# Fitting a helical minibinder to an acidic, aromatic surface

This site poses a mixed chemical problem. Exposed aromatic rings offer nonpolar surface to cover, but they lie among carboxylates that are costly to strip of water, and a basic patch sits to one side. A binder has to cover the rings while leaving the charged groups either solvated or paired.

The target is an ABC transporter from Bacillales, possibly a single domain of it, and the binder is an 87-residue minibinder that meets it with helices 1 and 3. Every structure and binding change here comes from a computational model's assessment of each variant's interface, not from measurement.

Target sequence: MIKTDKSLLDIYFDWEDKLDNDEWYFSNSFESITKDMSSEEAFNYIPNVIEMLFKLDDDFLIWETLYFLIELYNIANTTQIHPFLERNWSLLKIHIKKYDDSYATPFKELKRHLRITESTADSTKRVR

Starting binder sequence: SEEEREEFLKGLKYAQYRVKERYEWFLKALKEIGAPEEAFEKVEEVNKKMNEILKKLENGDLEALEKAPEVFDELYDKLYDIYDEAR

Predicted structure:
Amino acid sequence: MIKTDKSLLDIYFDWEDKLDNDEWYFSNSFESITKDMSSEEAFNYIPNVIEMLFKLDDDFLIWETLYFLIELYNIANTTQIHPFLERNWSLLKIHIKKYDDSYATPFKELKRHLRITESTADSTKRVR
Amino acid sequence: SEEEREEFLKGLKYAQYRVKERYEWFLKALKEIGAPEEAFEKVEEVNKKMNEILKKLENGDLEALEKAPEVFDELYDKLYDIYDEAR
């Protein structure tokens, strides 16, 4: 079990007031975590973000954190799905869907960024 | 209805933030890869359309409210299409 990093957890504490006082609060906060990360450090940080996503129960926070995950992959400069993300992919999809049925866009963008397609399942439906 | 109005205003606030954040992210991404001017023009066009929708929502346009999730999803997807073509 991977403990979520305290500096990441702190971002979400009292976040509505923080956002009201700084329209760039989330982008600034995430940047402060990644600012000096190497590509390897960004890739290794991915489990922390996945664990955080499972703790979130607000659609806006899930949206912001999925985009943070995309930025980590951009810094990592890889299309390799992290083993932790791969193992938790199905559970993550269920969790996200529970809170944001109408906004699948960040999850779709993550798949596009990694160049992953689930069209095999969709193609099976259509081949009938 | 007071609860519905509060939830609407919160959703509008977050939509405005998301539109602004995605626009700036894609502009930065295009700049980093040295994208051609045409790509920047297409992103500006998408951003204009998104802001037109936000303005309709601010004015209480119920048709715009009903369609907004699908239309924003399509416009965000178009932003990524522009980026994919450029990278």

Each candidate carries one edit to the binder and is compared with the incumbent, the best design so far, from which it is made.

## 1. R22N

The R22N variant of the binder is predicted to lose affinity. In the starting design, R22 on helix 1 lies against target Y67 and forms a salt bridge with target E109. Asparagine has neither the reach nor the charge, which may explain the loss, though the candidate cannot be placed reliably on the target. R22 stays.

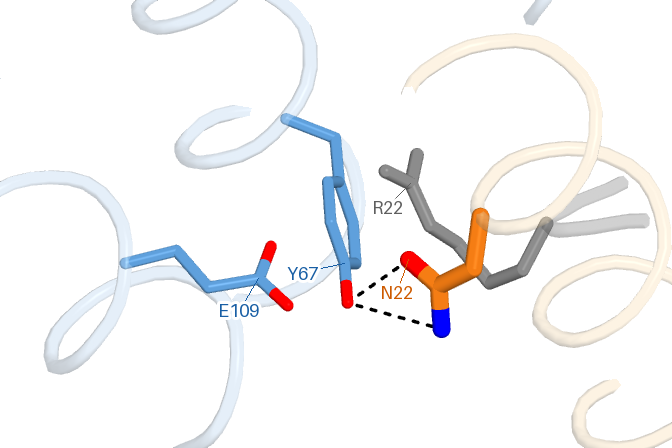
R22N beside target Y67 and E109, with the old side chain in gray, the new one in orange and target residues in blue. Each close-up shows one of several predicted models, with close polar atoms joined by dashes; some don't hold up in repeat predictions, and the text doesn't count them.

## 2. R18N

Modelled affinity after R18N stands below that of the incumbent. Binder R18, a turn earlier on helix 1, rests on target F60 and W63. The candidate's binding mode is uncertain, but asparagine is plausibly too short to cover those rings. The edit is dropped.

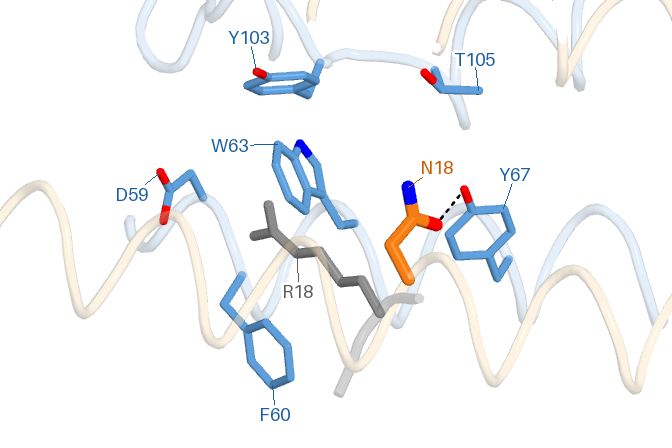
R18N among target residues including D59, F60 and W63.

## 3. K13N

The K13N variant's affinity is expected to sink below the incumbent's. K13, on binder helix 1, pairs with target D20, and a neutral amide cannot replace that salt bridge. With no dependable pose for the candidate, lost charge pairing is only the likely cause. Lysine is retained.

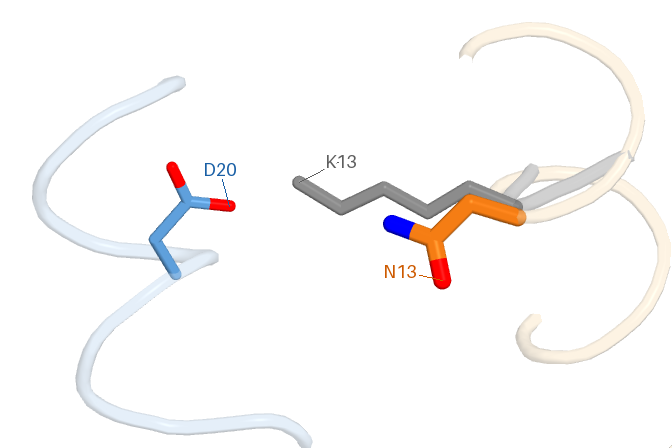
K13N near target D20, with the variant laid onto the incumbent's pose.

## 4. R22W

The R22W variant loses predicted affinity. An indole might in principle stack on target Y67, where the arginine lies, but it is rigid and offers target E109 no positive charge. No convincing complex emerges, suggesting that bulk alone cannot stand in for arginine. The incumbent is unchanged.

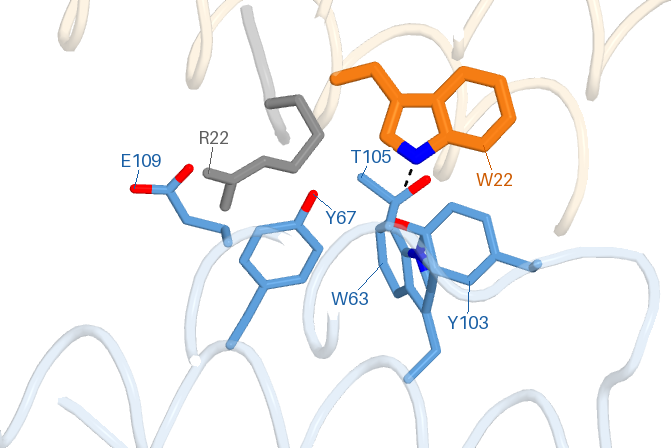
R22W with nearby target residues, including W63, Y67 and E109.

## 5. R22E

After R22E, computed affinity is lower than the incumbent's. Glutamate puts a negative charge where the binder had paired with target E109, and has less chain to lay against target Y67. The pose is unresolved, and repulsion can be only part of the story at this position, since the neutral replacements also fall short. R22 again stays.

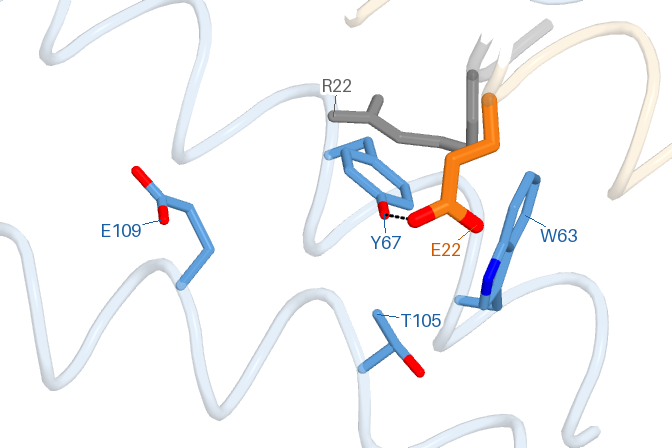
R22E alongside target W63, Y67, T105 and E109.

## 6. K20R

The K20R variant's affinity is predicted to rise above the incumbent's. On binder helix 1, arginine does what lysine did, forming a salt bridge with target E23 and leaning on target W24. Elsewhere, binder D77 loses its salt bridge to target R112.

The contacts alone do not explain the gain, although a flat guanidinium may suit a neighbouring carboxylate and indole better than an ammonium group does. K20R is carried forward.

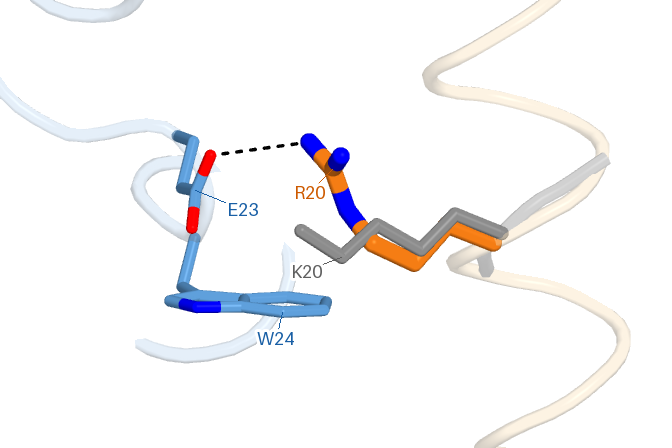
K20R next to target E23 and W24.

## 7. D73L

The D73L variant suffers a large predicted loss of affinity. D73, on binder helix 3, hydrogen-bonds to target T105 and pairs with target K108 in the basic patch. Leucine can do neither, and the candidate has no trustworthy placement. The position appears to need polar chemistry, and aspartate is kept.

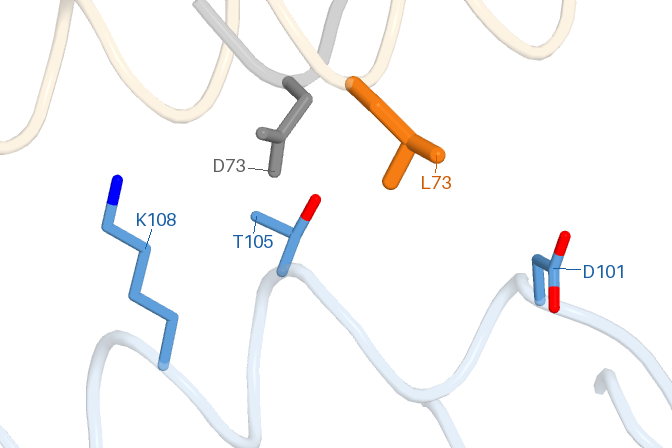
D73L with target D101, T105 and K108.

## 8. Y80W

Computed affinity after Y80W stands below the incumbent's. On binder helix 3, Y80 lies against target E109 and R112 and hydrogen-bonds to target H113. Tryptophan packs against the same residues but moves the hydrogen bond to E109.

Elsewhere, binder W25 gains contact with target I70, binder D77 recovers its salt bridge to target R112, and binder R87 hydrogen-bonds to that arginine's backbone. Binder D73, however, loses its hydrogen bond to target T105. Perhaps the larger ring unsettles helix 3 by more than the added contacts repay. Y80 remains.

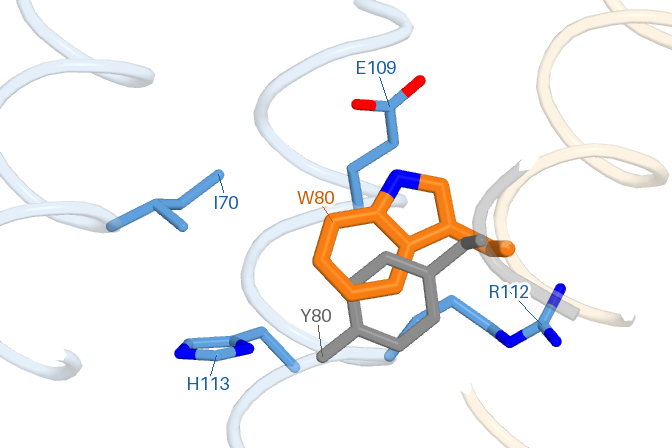
Y80W amid target I70, E109, R112 and H113.

## 9. Y14L

The Y14L variant's affinity is expected to stay about level with the incumbent's. Y14, on binder helix 1, touches target W15, L19 and F60 and hydrogen-bonds to target E16. Leucine keeps only the F60 contact, while binder R87 gains a hydrogen bond to the backbone of target R112.

Covering F60 may be the main job here, or the distant gain may offset the losses. With no clear advantage to leucine, the incumbent keeps Y14.

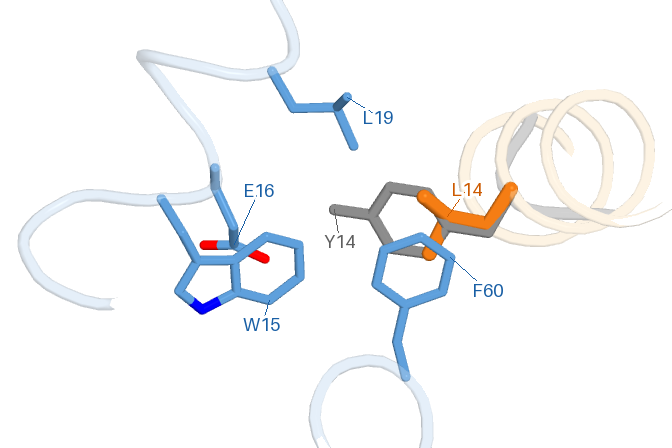
Y14L against target W15, E16, L19 and F60.

## 10. R22K

The R22K variant is predicted to lose a great deal of affinity. In the incumbent, R22 contacts target W63 as well as Y67 and E109. Lysine preserves the charge, yet yields no credible pose. Taken with the asparagine, tryptophan and glutamate results, this suggests that arginine's long reach and planar end group matter beyond charge alone. The edit is set aside.

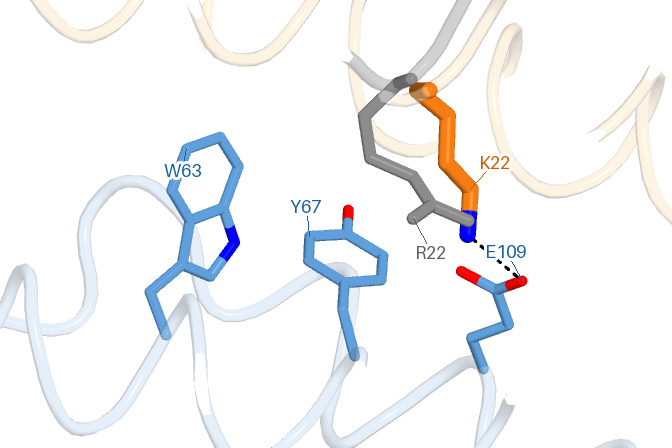
R22K beside target W63, Y67 and E109.

## 11. R18V

Modelled affinity after R18V stands far below that of the incumbent. Valine is hydrophobic, but probably too short to span target F60 and W63 as the arginine does, and its branched beta carbon is less comfortable in a helix. The uncertain geometry leaves both explanations open. Valine is not adopted.

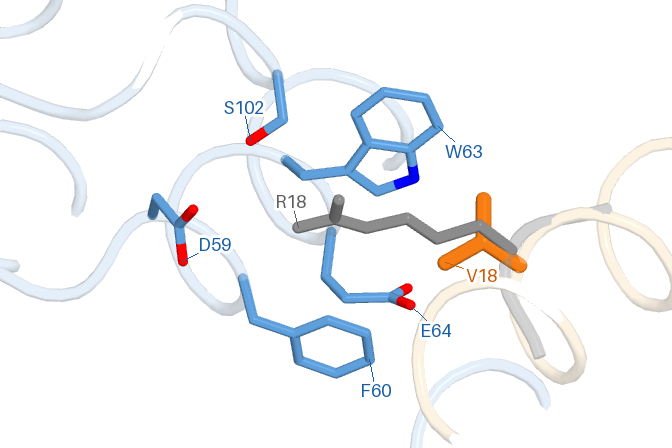
R18V laid onto the incumbent's pose, near target residues including F60, W63 and E64.

## 12. Y83N

The Y83N variant's affinity is expected to sink far below the incumbent's. Y83, on binder helix 3, only grazes target N74, so its contacts do not explain so large a drop, and the candidate gives no reliable complex to inspect. The ring may help support the binder's own fold. Y83 is retained.

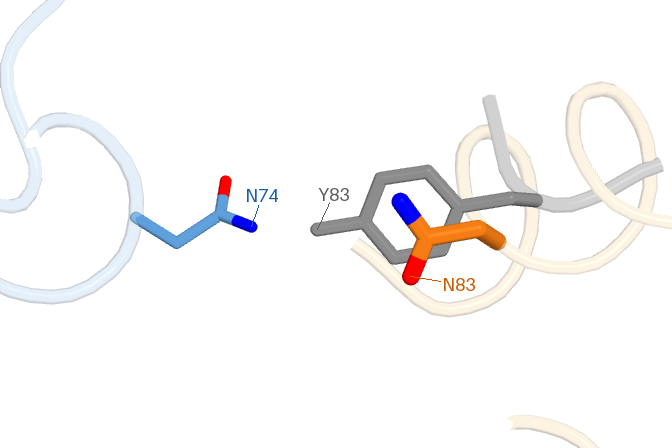
Y83N near target N74.

## 13. R18Q

The R18Q variant gains predicted affinity. Glutamine rests on target F60 and W63, just as arginine did. A reading that also fits asparagine and valine is that this position needs a fairly long side chain, unbranched near the backbone, and can do without a charge. Glutamine may cover the rings at a lower desolvation cost than arginine. R18Q joins K20R in the incumbent.

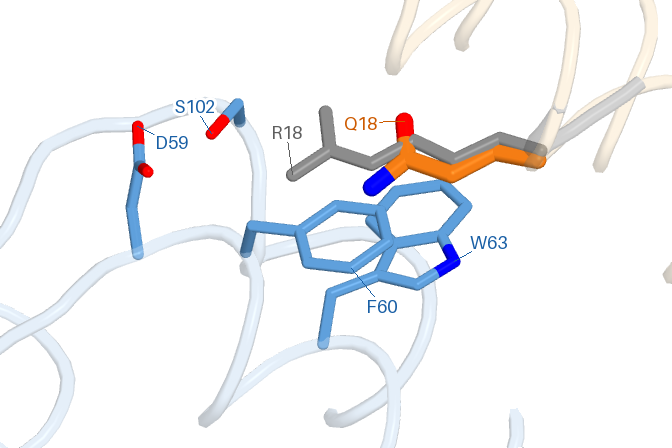
R18Q with target D59, F60, W63 and S102.

## 14. A29L

Computed affinity after A29L stands above the incumbent's. A29, on binder helix 1, has no consistent target contact, and leucine just brushes target E71 and N74. More changes appear elsewhere: binder E21 gains a hydrogen bond to the backbone of target S27, and binder W25 settles against target Y67. Meanwhile, target E109 loses its salt bridge with binder R22 and lies near the like charge of binder D77.

Leucine may therefore act indirectly, by adjusting how helix 1 sits. A29L is carried forward.

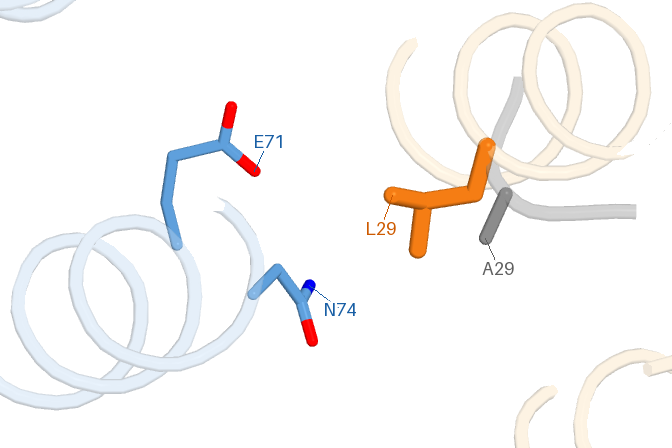
A29L beside target E71 and N74.

## 15. W25S

The W25S variant's affinity is predicted to fall below the incumbent's. W25, on binder helix 1, covers target Y67 and I70 and hydrogen-bonds to target E71, whereas serine makes no lasting contact. Among other shifts, binder E21 loses its hydrogen bond to target S27, and binder Y76 leaves target W63. An indole seems well matched to this spot, offering both a broad nonpolar face and a donor. W25 stays.

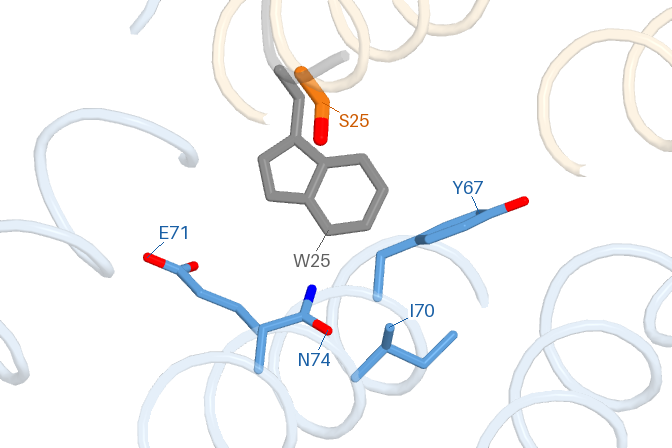
W25S with target Y67, I70, E71 and N74.

## 16. Y17G

The Y17G variant loses affinity heavily in the prediction. Y17, on binder helix 1, lies against target L19 and E23 in the incumbent. Glycine removes that packing surface and also tends to destabilize helices. Either could account for the drop, and the candidate finds no well-defined position on the target. Tyrosine is kept.

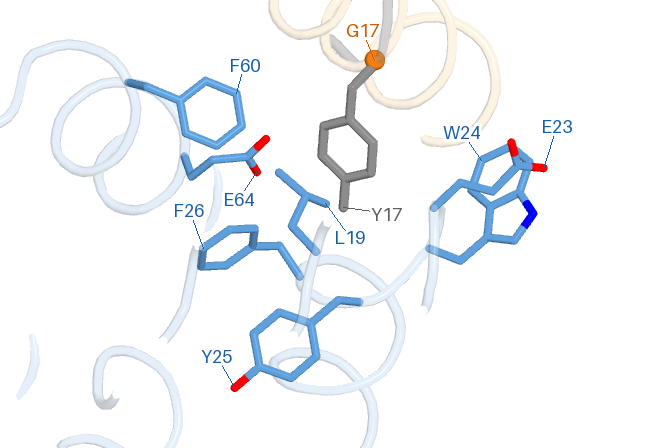
Y17G laid onto the incumbent's pose, among target residues including L19, E23, F26 and F60.

## 17. E21A

Modelled affinity after E21A stands below the incumbent's. E21, on binder helix 1, touches target S27 and hydrogen-bonds to its backbone, although it sits close to the like charge of target E64. Alanine makes only glancing contact with target W24, and binder R22 comes away from target W63. The glutamate's contacts apparently outweigh any repulsion, and E21 remains.

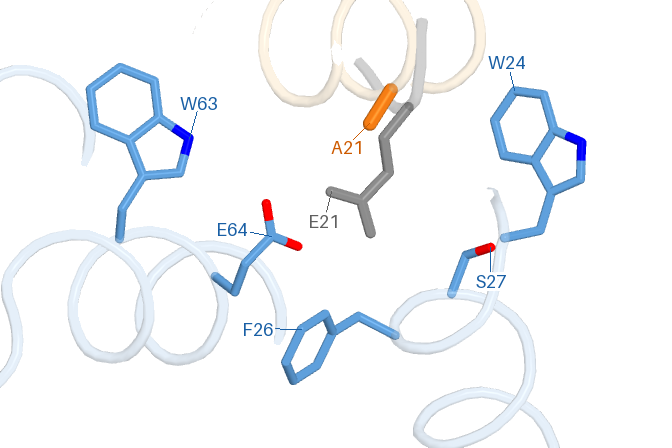
E21A near target W24, F26, S27, W63 and E64.

## 18. F26Y

The F26Y variant's affinity is expected to rise above the incumbent's. Binder F26, on helix 1, makes no persistent target contact, but the added hydroxyl hydrogen-bonds to target E109. Binder D77 no longer crowds that carboxylate, while binder R22 loses its contact with target W63. The gain plausibly comes from giving E109 a donor while keeping the aromatic ring. F26Y is carried forward.

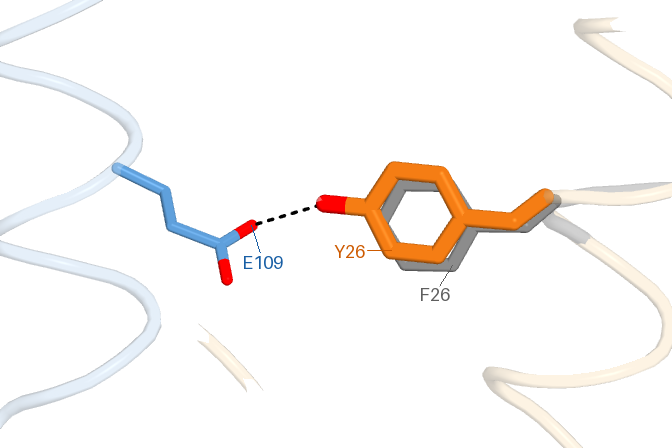
F26Y facing target E109.

## The resulting design

The best design overall combines K20R, R18Q, A29L and F26Y, all on helix 1. Its predicted affinity is far above that of the starting binder, and its interface is modelled with confidence.

Final binder sequence: SEEEREEFLKGLKYAQYQVRERYEWYLKLLKEIGAPEEAFEKVEEVNKKMNEILKKLENGDLEALEKAPEVFDELYDKLYDIYDEAR

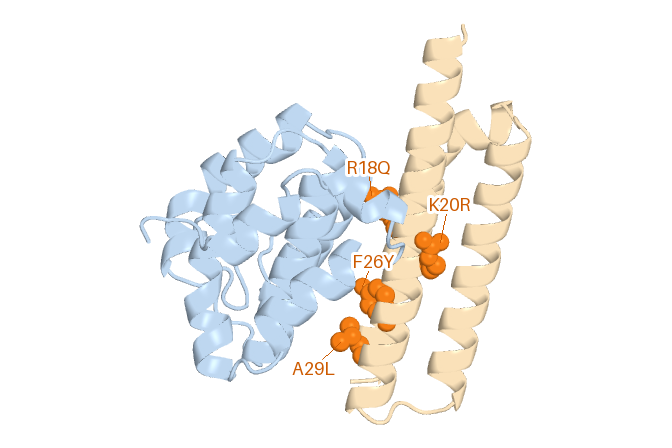
The whole final complex, with the target in pale blue, the binder in pale orange and the side chains that differ from the start as orange spheres.

## What this target wants from a binder

The predictions favor a helix 1 that covers the target's nonpolar surface with long or aromatic side chains bearing polar groups. Binder Y17 lies on target L19 and F60, binder Q18 on target F60 and W63, and binder W25 on target Y67 and I70. At binder position 22, arginine outranks every replacement tried, although only its contact with target Y67 survives in the final complex. Binder position 14 is more permissive, accepting leucine about as well as tyrosine.

Around that core, the target's acids are best given partners: binder K13 for target D20, binder R20 for target E23, and binder Y26 for target E109. Binder E21 supplies an acceptor for the backbone of target S27. On helix 3, the predictions favor aspartate at position 73, facing target T105 and K108, and tyrosine over tryptophan at position 80. They also favor binder L29 and Y83, despite little direct contact.

The changes to avoid, on these predictions, are short side chains at binder positions 17, 18, 21, 25 and 83, loss of charge at 13 or 73, and replacement of R22, even by lysine.